The target is a NIPSNAP family protein from Deinococcus.

Target sequence: MFYEFRRYTTRPGQRDAWVQVMQGEILPYQTAQGMTYVASFTDDTDPDTYYWIRRFDSEAQRQELYAAVYDTDTWHALLARHGHLLAAEPHVTRLVPTAHSPLL

Starting binder sequence: DLAFLYLRLSRRAARAGDADELLYYLRQFLYGLKNDPDFRRFILENIDDLLAYLDDDTYYPFEWYFRRIIKKVRREHEGGDYDYDDDYI

Computed backbone of the complex, before any changes:
Amino acid sequence: MFYEFRRYTTRPGQRDAWVQVMQGEILPYQTAQGMTYVASFTDDTDPDTYYWIRRFDSEAQRQELYAAVYDTDTWHALLARHGHLLAAEPHVTRLVPTAHSPLL
Amino acid sequence: DLAFLYLRLSRRAARAGDADELLYYLRQFLYGLKNDPDFRRFILENIDDLLAYLDDDTYYPFEWYFRRIIKKVRREHEGGDYDYDDDYI
């Protein structure tokens, strides 16, 4: 079991639009395919930075869910429609909770 | 060379805000990678030139994704088993 902590940089002025795309389209699509959404955040001081977290039970599960989500015409259409809101590649950190972390 | 053509047309579509045209060229690129050994071989033989084209000083949404697709092809050719970290938003 592990988390993906994800950091996105949006183009100037586009973070609120990206939040709406994540909330209204991307997260519902990924959840419908079986991905586990944990939380999302905007950066308190950097207006172009968005964070979110998802959880996987194993690397094997992650690979199955990645294929189910990303190897699809649905994902390609979402990327084509909304990808222009981002200014850079997402930065991704894989995290394992510590023994007393409340997120297990 | 069809790979460079798709990248140029994708850049034009992205600059014009034409999501349908952009999606068309992405689909053609992915179809060629899956189904056309000559297309895949061209990409392998020209990886550095394709990446240099995509590393031109402006980030565009599909150019980031094309860069990740091409890097994945290189890793798979060099004996990498998998790497989905580069394929997602």

All structures and outcomes described here come from computation, and none has been measured in an experiment.

## Variant 1: P61Q+Y65H

For P61Q+Y65H, the model expects binding to fall sharply, so the starting design remains the baseline. Both positions lie in binder helix 4, where Pro61 rests against target Gly83 and Tyr65 against target His76 and Leu79. The variant has no reliable placement on the target, so its contacts cannot show which change is responsible.

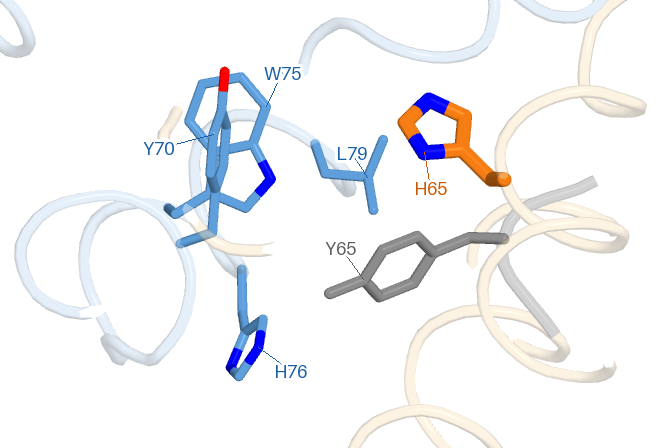
Y65H overlaid on the earlier pose near target His76 and Leu79, with the old side chain gray, the new one orange and target residues blue. Each close-up shows one of several predicted models, with close polar atoms joined by dashes; some don't hold up in repeat predictions, and the text doesn't count them.

## Variant 2: L30E+Y59F

In this binder, L30E+Y59F is predicted to reduce binding, and the pair is dropped. In the baseline, Leu30 of helix 2 contacts target His76, and the loop residue Tyr59 contacts target Ala87. Putting a charge at a packing position or removing the tyrosine hydroxyl could be costly, but the new pose is too uncertain to tell.

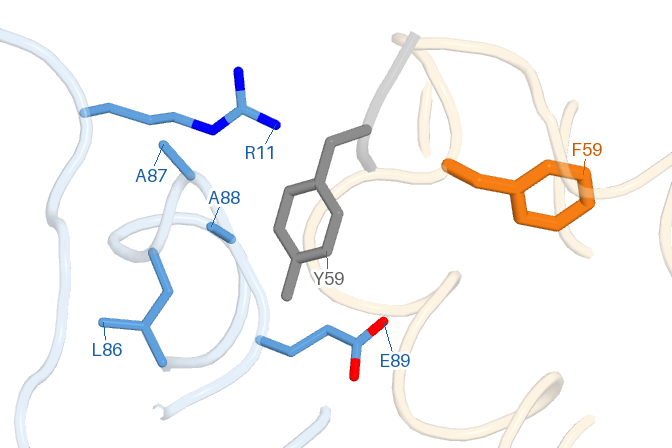
Y59F overlaid on the earlier pose, beside target Arg11 and Ala87.

## Variant 3: Y65F+I89V

Y65F+I89V shows essentially no predicted difference from the baseline and is not adopted. Binder Phe65 keeps the tyrosine's contacts with target His76 and Leu79, suggesting that the ring is enough for this packing. At the binder's C terminus, Ile89 sits in a hydrophobic pocket of target Tyr8, Trp18, Trp75 and Leu86. Valine trades Tyr8 for Leu79 there and keeps the backbone hydrogen bond to target Tyr70.

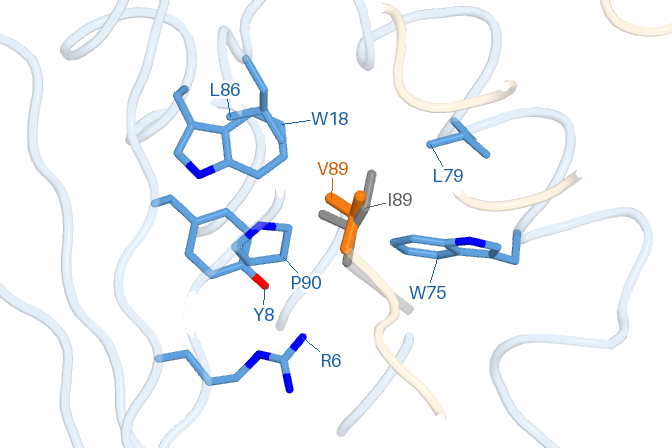
I89V among target Tyr8, Trp18, Trp75, Leu79 and Leu86.

## Variant 4: R27I

For R27I, the model expects binding to fall, and the baseline stands. Arg27, in binder helix 2, forms a salt bridge with target Asp73 that isoleucine cannot make. Losing that charge pair is the likely cause, although the variant has no dependable pose to confirm it.

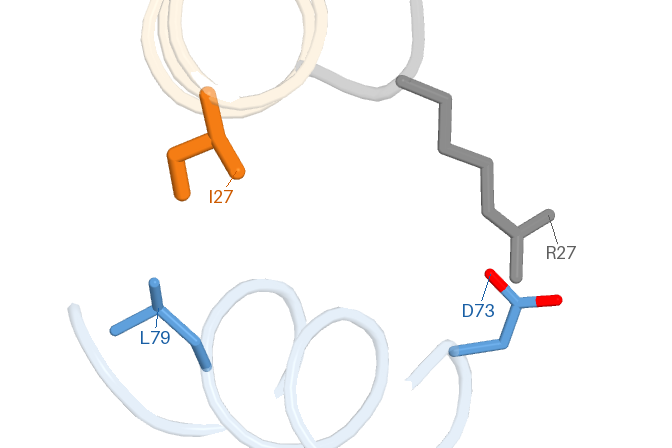
R27I overlaid on the earlier pose, with target Asp73 and Leu79.

## Variant 5: I89V

In this binder, I89V alone leaves predicted binding about the same, and the baseline keeps isoleucine. Valine retains the contacts with target Tyr8, Trp18, Trp75 and Leu86 and the backbone bond to Tyr70. The pocket appears to accept either branched side chain, which also implies that Y65F has little effect in variant 3.

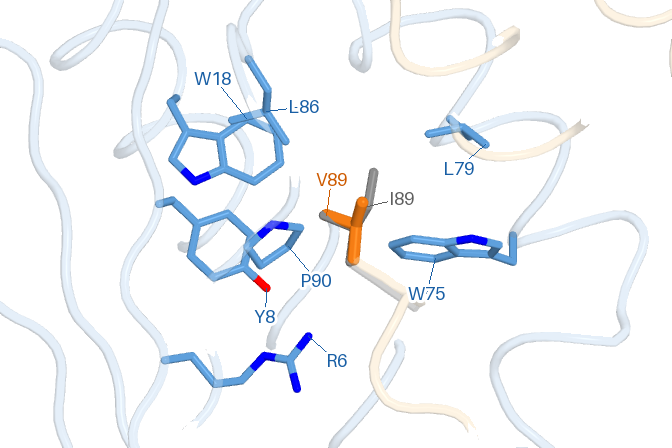
I89V with target Tyr8, Trp18, Trp75 and Leu86.

## Variant 6: Y59H+Y65H

Y59H+Y65H is a predicted improvement on the baseline, and both changes are carried forward. Binder His65 preserves the packing against target His76 and Leu79 and adds a hydrogen bond to His76. Binder His59 only grazes target Arg11 and Ala87, whereas the tyrosine lies against Ala87.

A compact ring that both packs and hydrogen-bonds may suit position 65, though neither change is tested alone. Since Y65H is also in variant 1, suspicion for that loss now falls on P61Q.

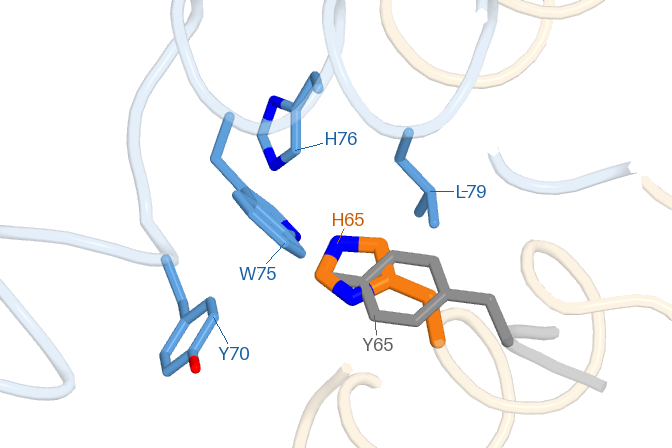
Y65H beside target Tyr70, Trp75, His76 and Leu79.

## Variant 7: Y60V

For Y60V, the model expects binding to rise, and the change joins the baseline. Tyr60, in the binder loop before helix 4, only brushes target Arg11, and valine makes no consistent target contact. The new contacts appear in the binder's tail, where Tyr84 gains a backbone hydrogen bond to target Gln63 and packing against Gln63 and Tyr66. Removing a bulky ring may let the binder settle differently, an indirect effect that the local contacts do not explain.

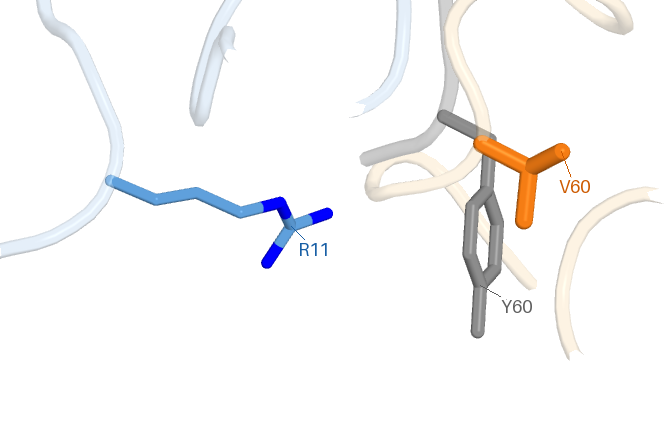
Y60V near target Arg11.

## Variant 8: D85P+D87N+I89V

In this binder, D85P+D87N+I89V is predicted to boost binding, and all three tail changes are kept. Binder Asp87 sits close to the like charge of target Glu89, while neutral Asn87 hydrogen-bonds to it. Binder Pro85, like the aspartate it replaces, only skims target Arg62 and Tyr66.

Val89 stays in its pocket, adding a backbone hydrogen bond to target Tyr8 and contact with Pro90. Binder Asp86 gains a backbone bond to target Tyr66, while binder Lys72 loses its salt bridge to target Asp71. With I89V neutral earlier, relief of charge repulsion is a plausible explanation, though proline may also help by stiffening the tail.

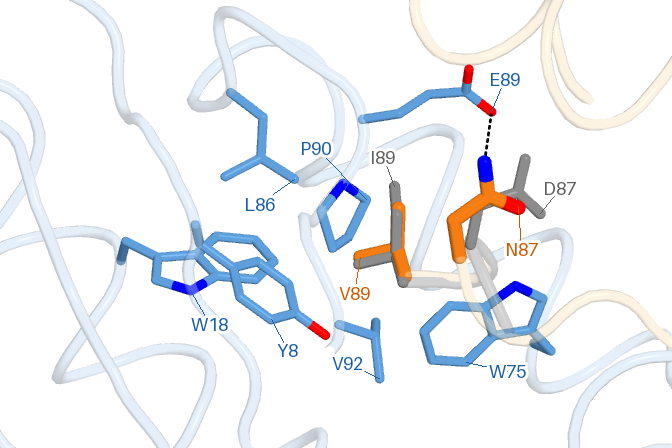
I89V and D87N with target Tyr8, Trp18, Trp75, Glu89 and Pro90.

## Variant 9: W64M+H65Y+N87D

W64M+H65Y+N87D is a predicted regression from the baseline and is set aside. Trp64, in binder helix 4, spans target Leu86, Ala88 and Glu89, but methionine reaches only Glu89. Binder Asp87 brings a negative charge back beside that same glutamate. Binder Tyr65 keeps the histidine's contacts and adds a hydrogen bond to the backbone of target Tyr70, so the other two changes seem the likelier causes.

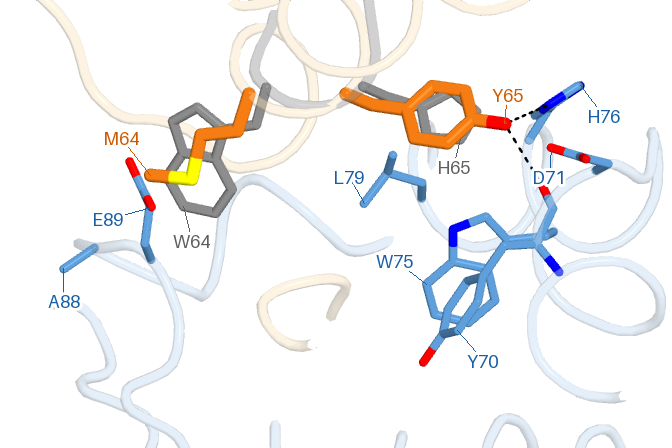
H65Y and W64M with target Tyr70, His76, Leu79, Ala88 and Glu89.

## Variant 10: K72E+Y84S

For K72E+Y84S, the model expects binding to fall steeply, and neither change is kept. Binder Tyr84 lies across target Gln63, Tyr66, Ala67 and Asp71, hydrogen-bonds to Asp71 and makes backbone bonds to Arg62 and Gln63. Serine holds none of these. In binder helix 4, Glu72 places a negative charge near target Asp71, where lysine makes only light contact.

The tail also seems to shift: binder Pro85 and Asp86 pick up target Val92, and Asp86 loses its backbone bonds to target Arg6 and Tyr66. The salt bridge from binder Arg68 to target Glu89 goes too. Both the lost aromatic anchor and the new repulsion may contribute.

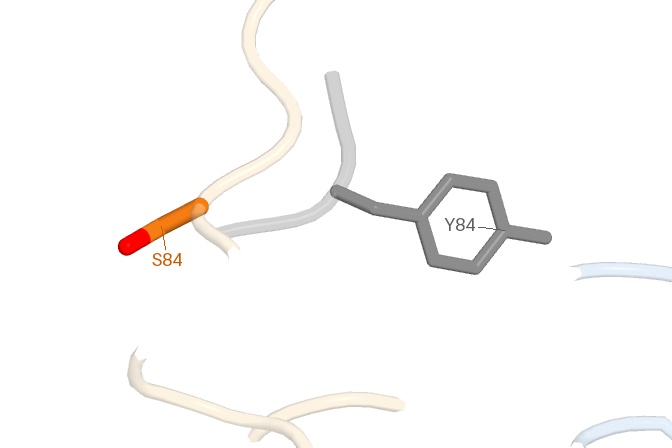
Y84S, with the old binder overlaid on the new pose and no target residue close enough to draw.

## Variant 11: L23A+F62M+Y88A

In this binder, L23A+F62M+Y88A greatly reduces predicted binding, so the baseline stays. Leu23 of binder helix 2 covers target His76 and Ala77, whereas alanine scarcely reaches Ala80, and the salt bridge from binder Arg27 to target Asp73 disappears. In the tail, Ala88 keeps the backbone bond to target Arg6 and contact with Tyr70 but loses Tyr66. In helix 4, Met62 retains the phenylalanine's contacts with target Leu79 and Ala80. The contacts point toward the two alanines without isolating either.

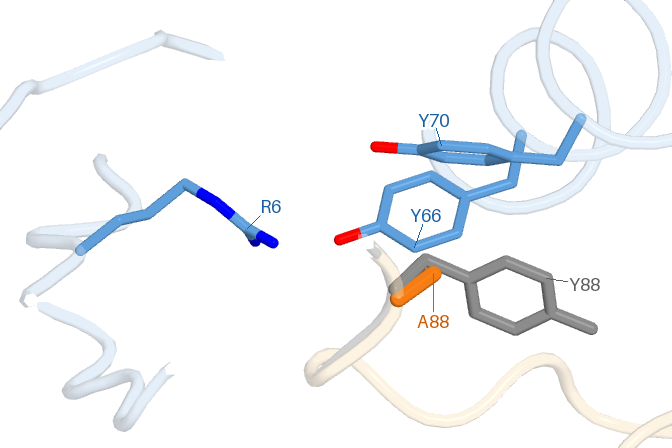
Y88A beside target Arg6, Tyr66 and Tyr70.

## Variant 12: F62R+Y84L+Y88F

F62R+Y84L+Y88F marks a large predicted step down from the baseline and is discarded. No trustworthy pose emerges, so only the old contacts offer clues. Binder Arg62 brings a charge to the nonpolar patch at target Leu79 and Ala80, and binder Leu84 cannot make the tyrosine's side-chain hydrogen bond to target Asp71. Y88F is chemically the mildest change, but its share is unknown.

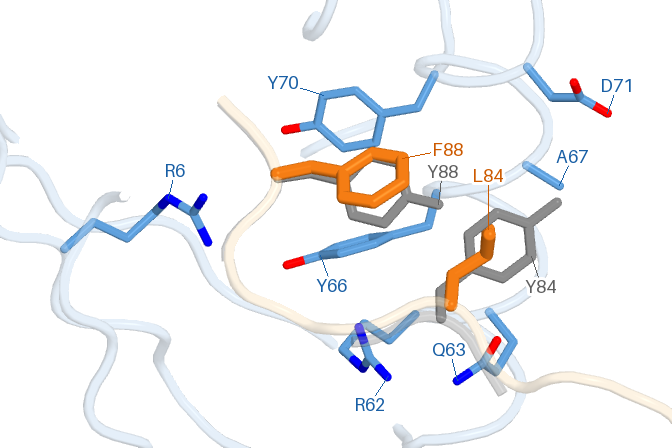
Y84L and Y88F with target Arg6, Gln63, Tyr66, Tyr70 and Asp71.

## Variant 13: L23G+L26M

For L23G+L26M, the model expects weaker binding, and the baseline is retained. In binder helix 2, Met26 contacts target His76 as leucine does, but Gly23 gives up the packing against target His76 and Ala77. Binder Arg27 loses its salt bridge, and binder Phe62 leaves target Leu79 and Ala80. New contacts from binder Leu30, Pro61 and His65 apparently do not compensate. Both variants that shorten Leu23 lose the Arg27 bridge, suggesting that this leucine helps seat the helix.

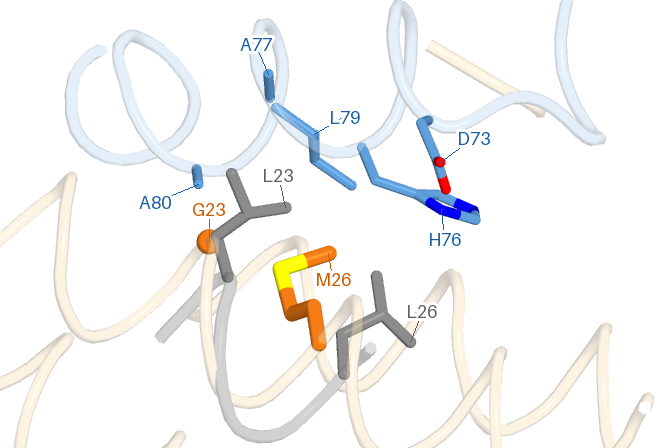
L23G and L26M with target Asp73, His76, Ala77 and Ala80.

## Variant 14: F62N+K72R+Y88S

In this binder, F62N+K72R+Y88S is predicted to weaken binding severely and is not carried forward. The model cannot place the variant with confidence. Small polar side chains replace the binder rings that meet target Leu79 and Ala80 at one site and Tyr66 and Tyr70 at another. That probably matters more than K72R, which preserves the positive charge near target Asp71.

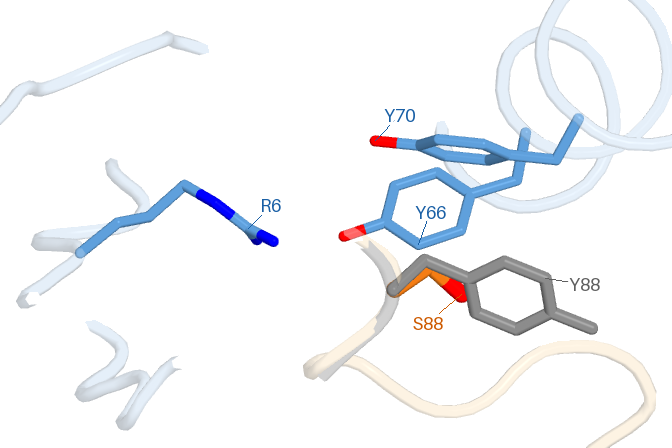
Y88S with target Arg6, Tyr66 and Tyr70.

## Variant 15: D1S+F4W

D1S+F4W comes out as a computed improvement and becomes the baseline. Position 1 is the binder's N terminus, and position 4 lies in helix 1. Neither has a lasting contact with the target before or after the change, so the contacts do not explain the gain.

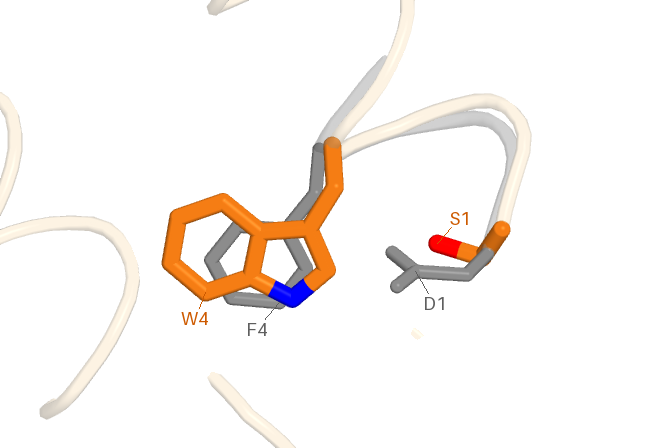
D1S and F4W, with no target residue near enough to draw.

## Variant 16: P61Q+W64G

For P61Q+W64G, the model expects binding to drop sharply, and the baseline is unchanged. Glycine removes the binder side chain that covers target Leu86, Ala88 and Glu89, and it may also loosen helix 4. Glutamine replaces the compact proline against target Gly83. Either could be damaging, and the variant's pose is too uncertain to distinguish them.

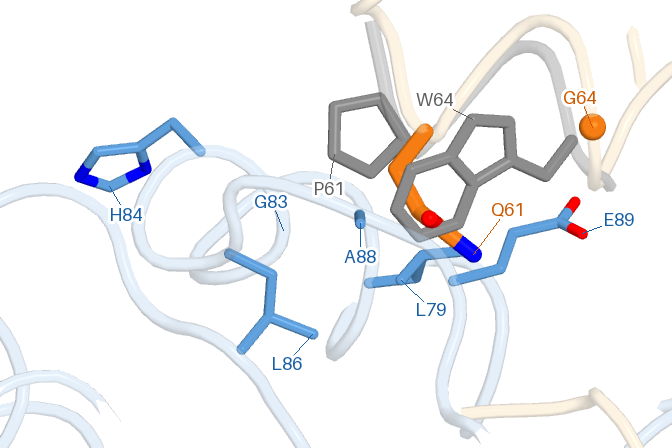
P61Q and W64G with target Gly83, Leu86, Ala88 and Glu89.

## Variant 17: R27I+R67K

In this binder, R27I+R67K strongly reduces modelled binding and is dropped. Binder Ile27 forfeits the salt bridge to target Asp73 and only grazes Ala80, which also loses its contact with binder Ala19. Arg67 in helix 4 pairs with target Glu89, but lysine finds no stable partner there. Charge alone may be insufficient without arginine's reach, although R27I is already unfavorable by itself.

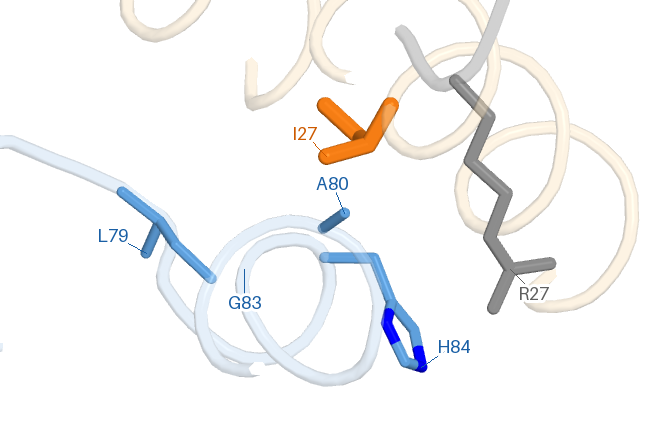
R27I near target Leu79 and Ala80, with the old binder overlaid on the new pose.

## Variant 18: R27I+P61Q

R27I+P61Q is a large predicted regression from the baseline and is not adopted. Binder Ile27 exchanges the salt bridge to target Asp73 for packing against Ala80. Binder Gln61 exchanges contact with target Gly83 for a hydrogen bond to the backbone of Leu86. Meanwhile, binder Ala19 and Leu22 lose target Ala80, and binder Leu23 loses target His76. The new contacts seem to come at the cost of the fit along helix 2.

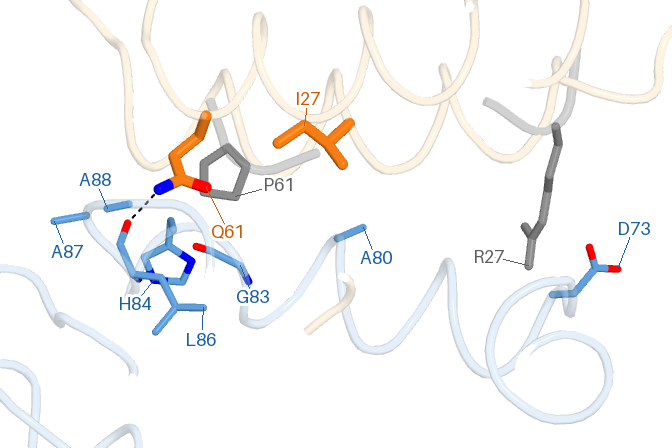
P61Q and R27I with target Asp73, Ala80, Gly83 and Leu86.

## The resulting design

The best design overall is variant 15, which carries D1S+F4W+Y59H+Y60V+Y65H+D85P+D87N+I89V relative to the start. Its predicted binding is far better than that of the starting design, and its interface is modelled with confidence.

Final binder sequence: SLAWLYLRLSRRAARAGDADELLYYLRQFLYGLKNDPDFRRFILENIDDLLAYLDDDTHVPFEWHFRRIIKKVRREHEGGDYDYPDNYV

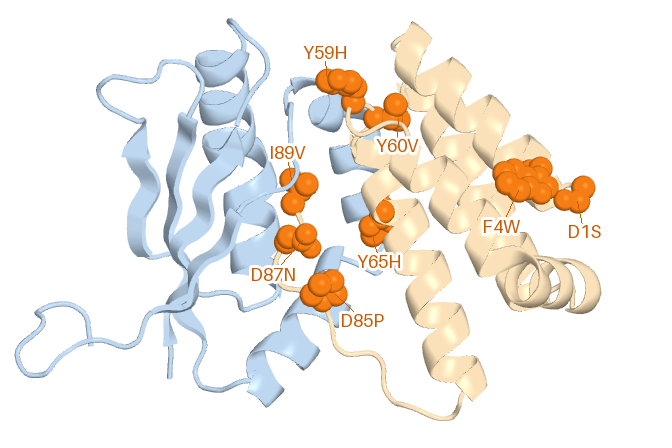
The final complex, with the target pale blue, the binder pale orange and side chains that differ from the start shown as orange spheres.

## What the predictions favor

Along the target's helical surface from Asp73 to Gly83, the predictions favor nonpolar packing supported by polar pairs. Binder helix 2 supplies Ala19, Leu22, Leu23 and Leu26, with Arg27 reaching target Asp73. Helix 4 supplies a compact Pro61, a hydrophobic Phe62 and a ring at position 65, where histidine also hydrogen-bonds to target His76.

At the target loop from Leu86 to Glu89, they favor a broad aromatic side chain at binder position 64 and positive or neutral polar partners for the glutamate, here binder Arg67, Arg68 and Asn87.

In the binder's tail, they favor tyrosines at positions 84 and 88 against the target helix bearing Tyr66 and Tyr70, and valine or isoleucine at position 89 in the pocket by target Trp18 and Trp75. Backbone hydrogen bonds also tie this tail to target strand residues Arg6 and Tyr8.

The predictions argue against acidic side chains near target Glu89 or Asp71, shrinking the large packing residues, and replacing binder Arg27 or Pro61. Of these, only the Arg27 replacement is tested alone, and the rest are inferred from combined changes. Positions with little or no target contact can matter too, as Y60V and D1S+F4W both improve predicted binding.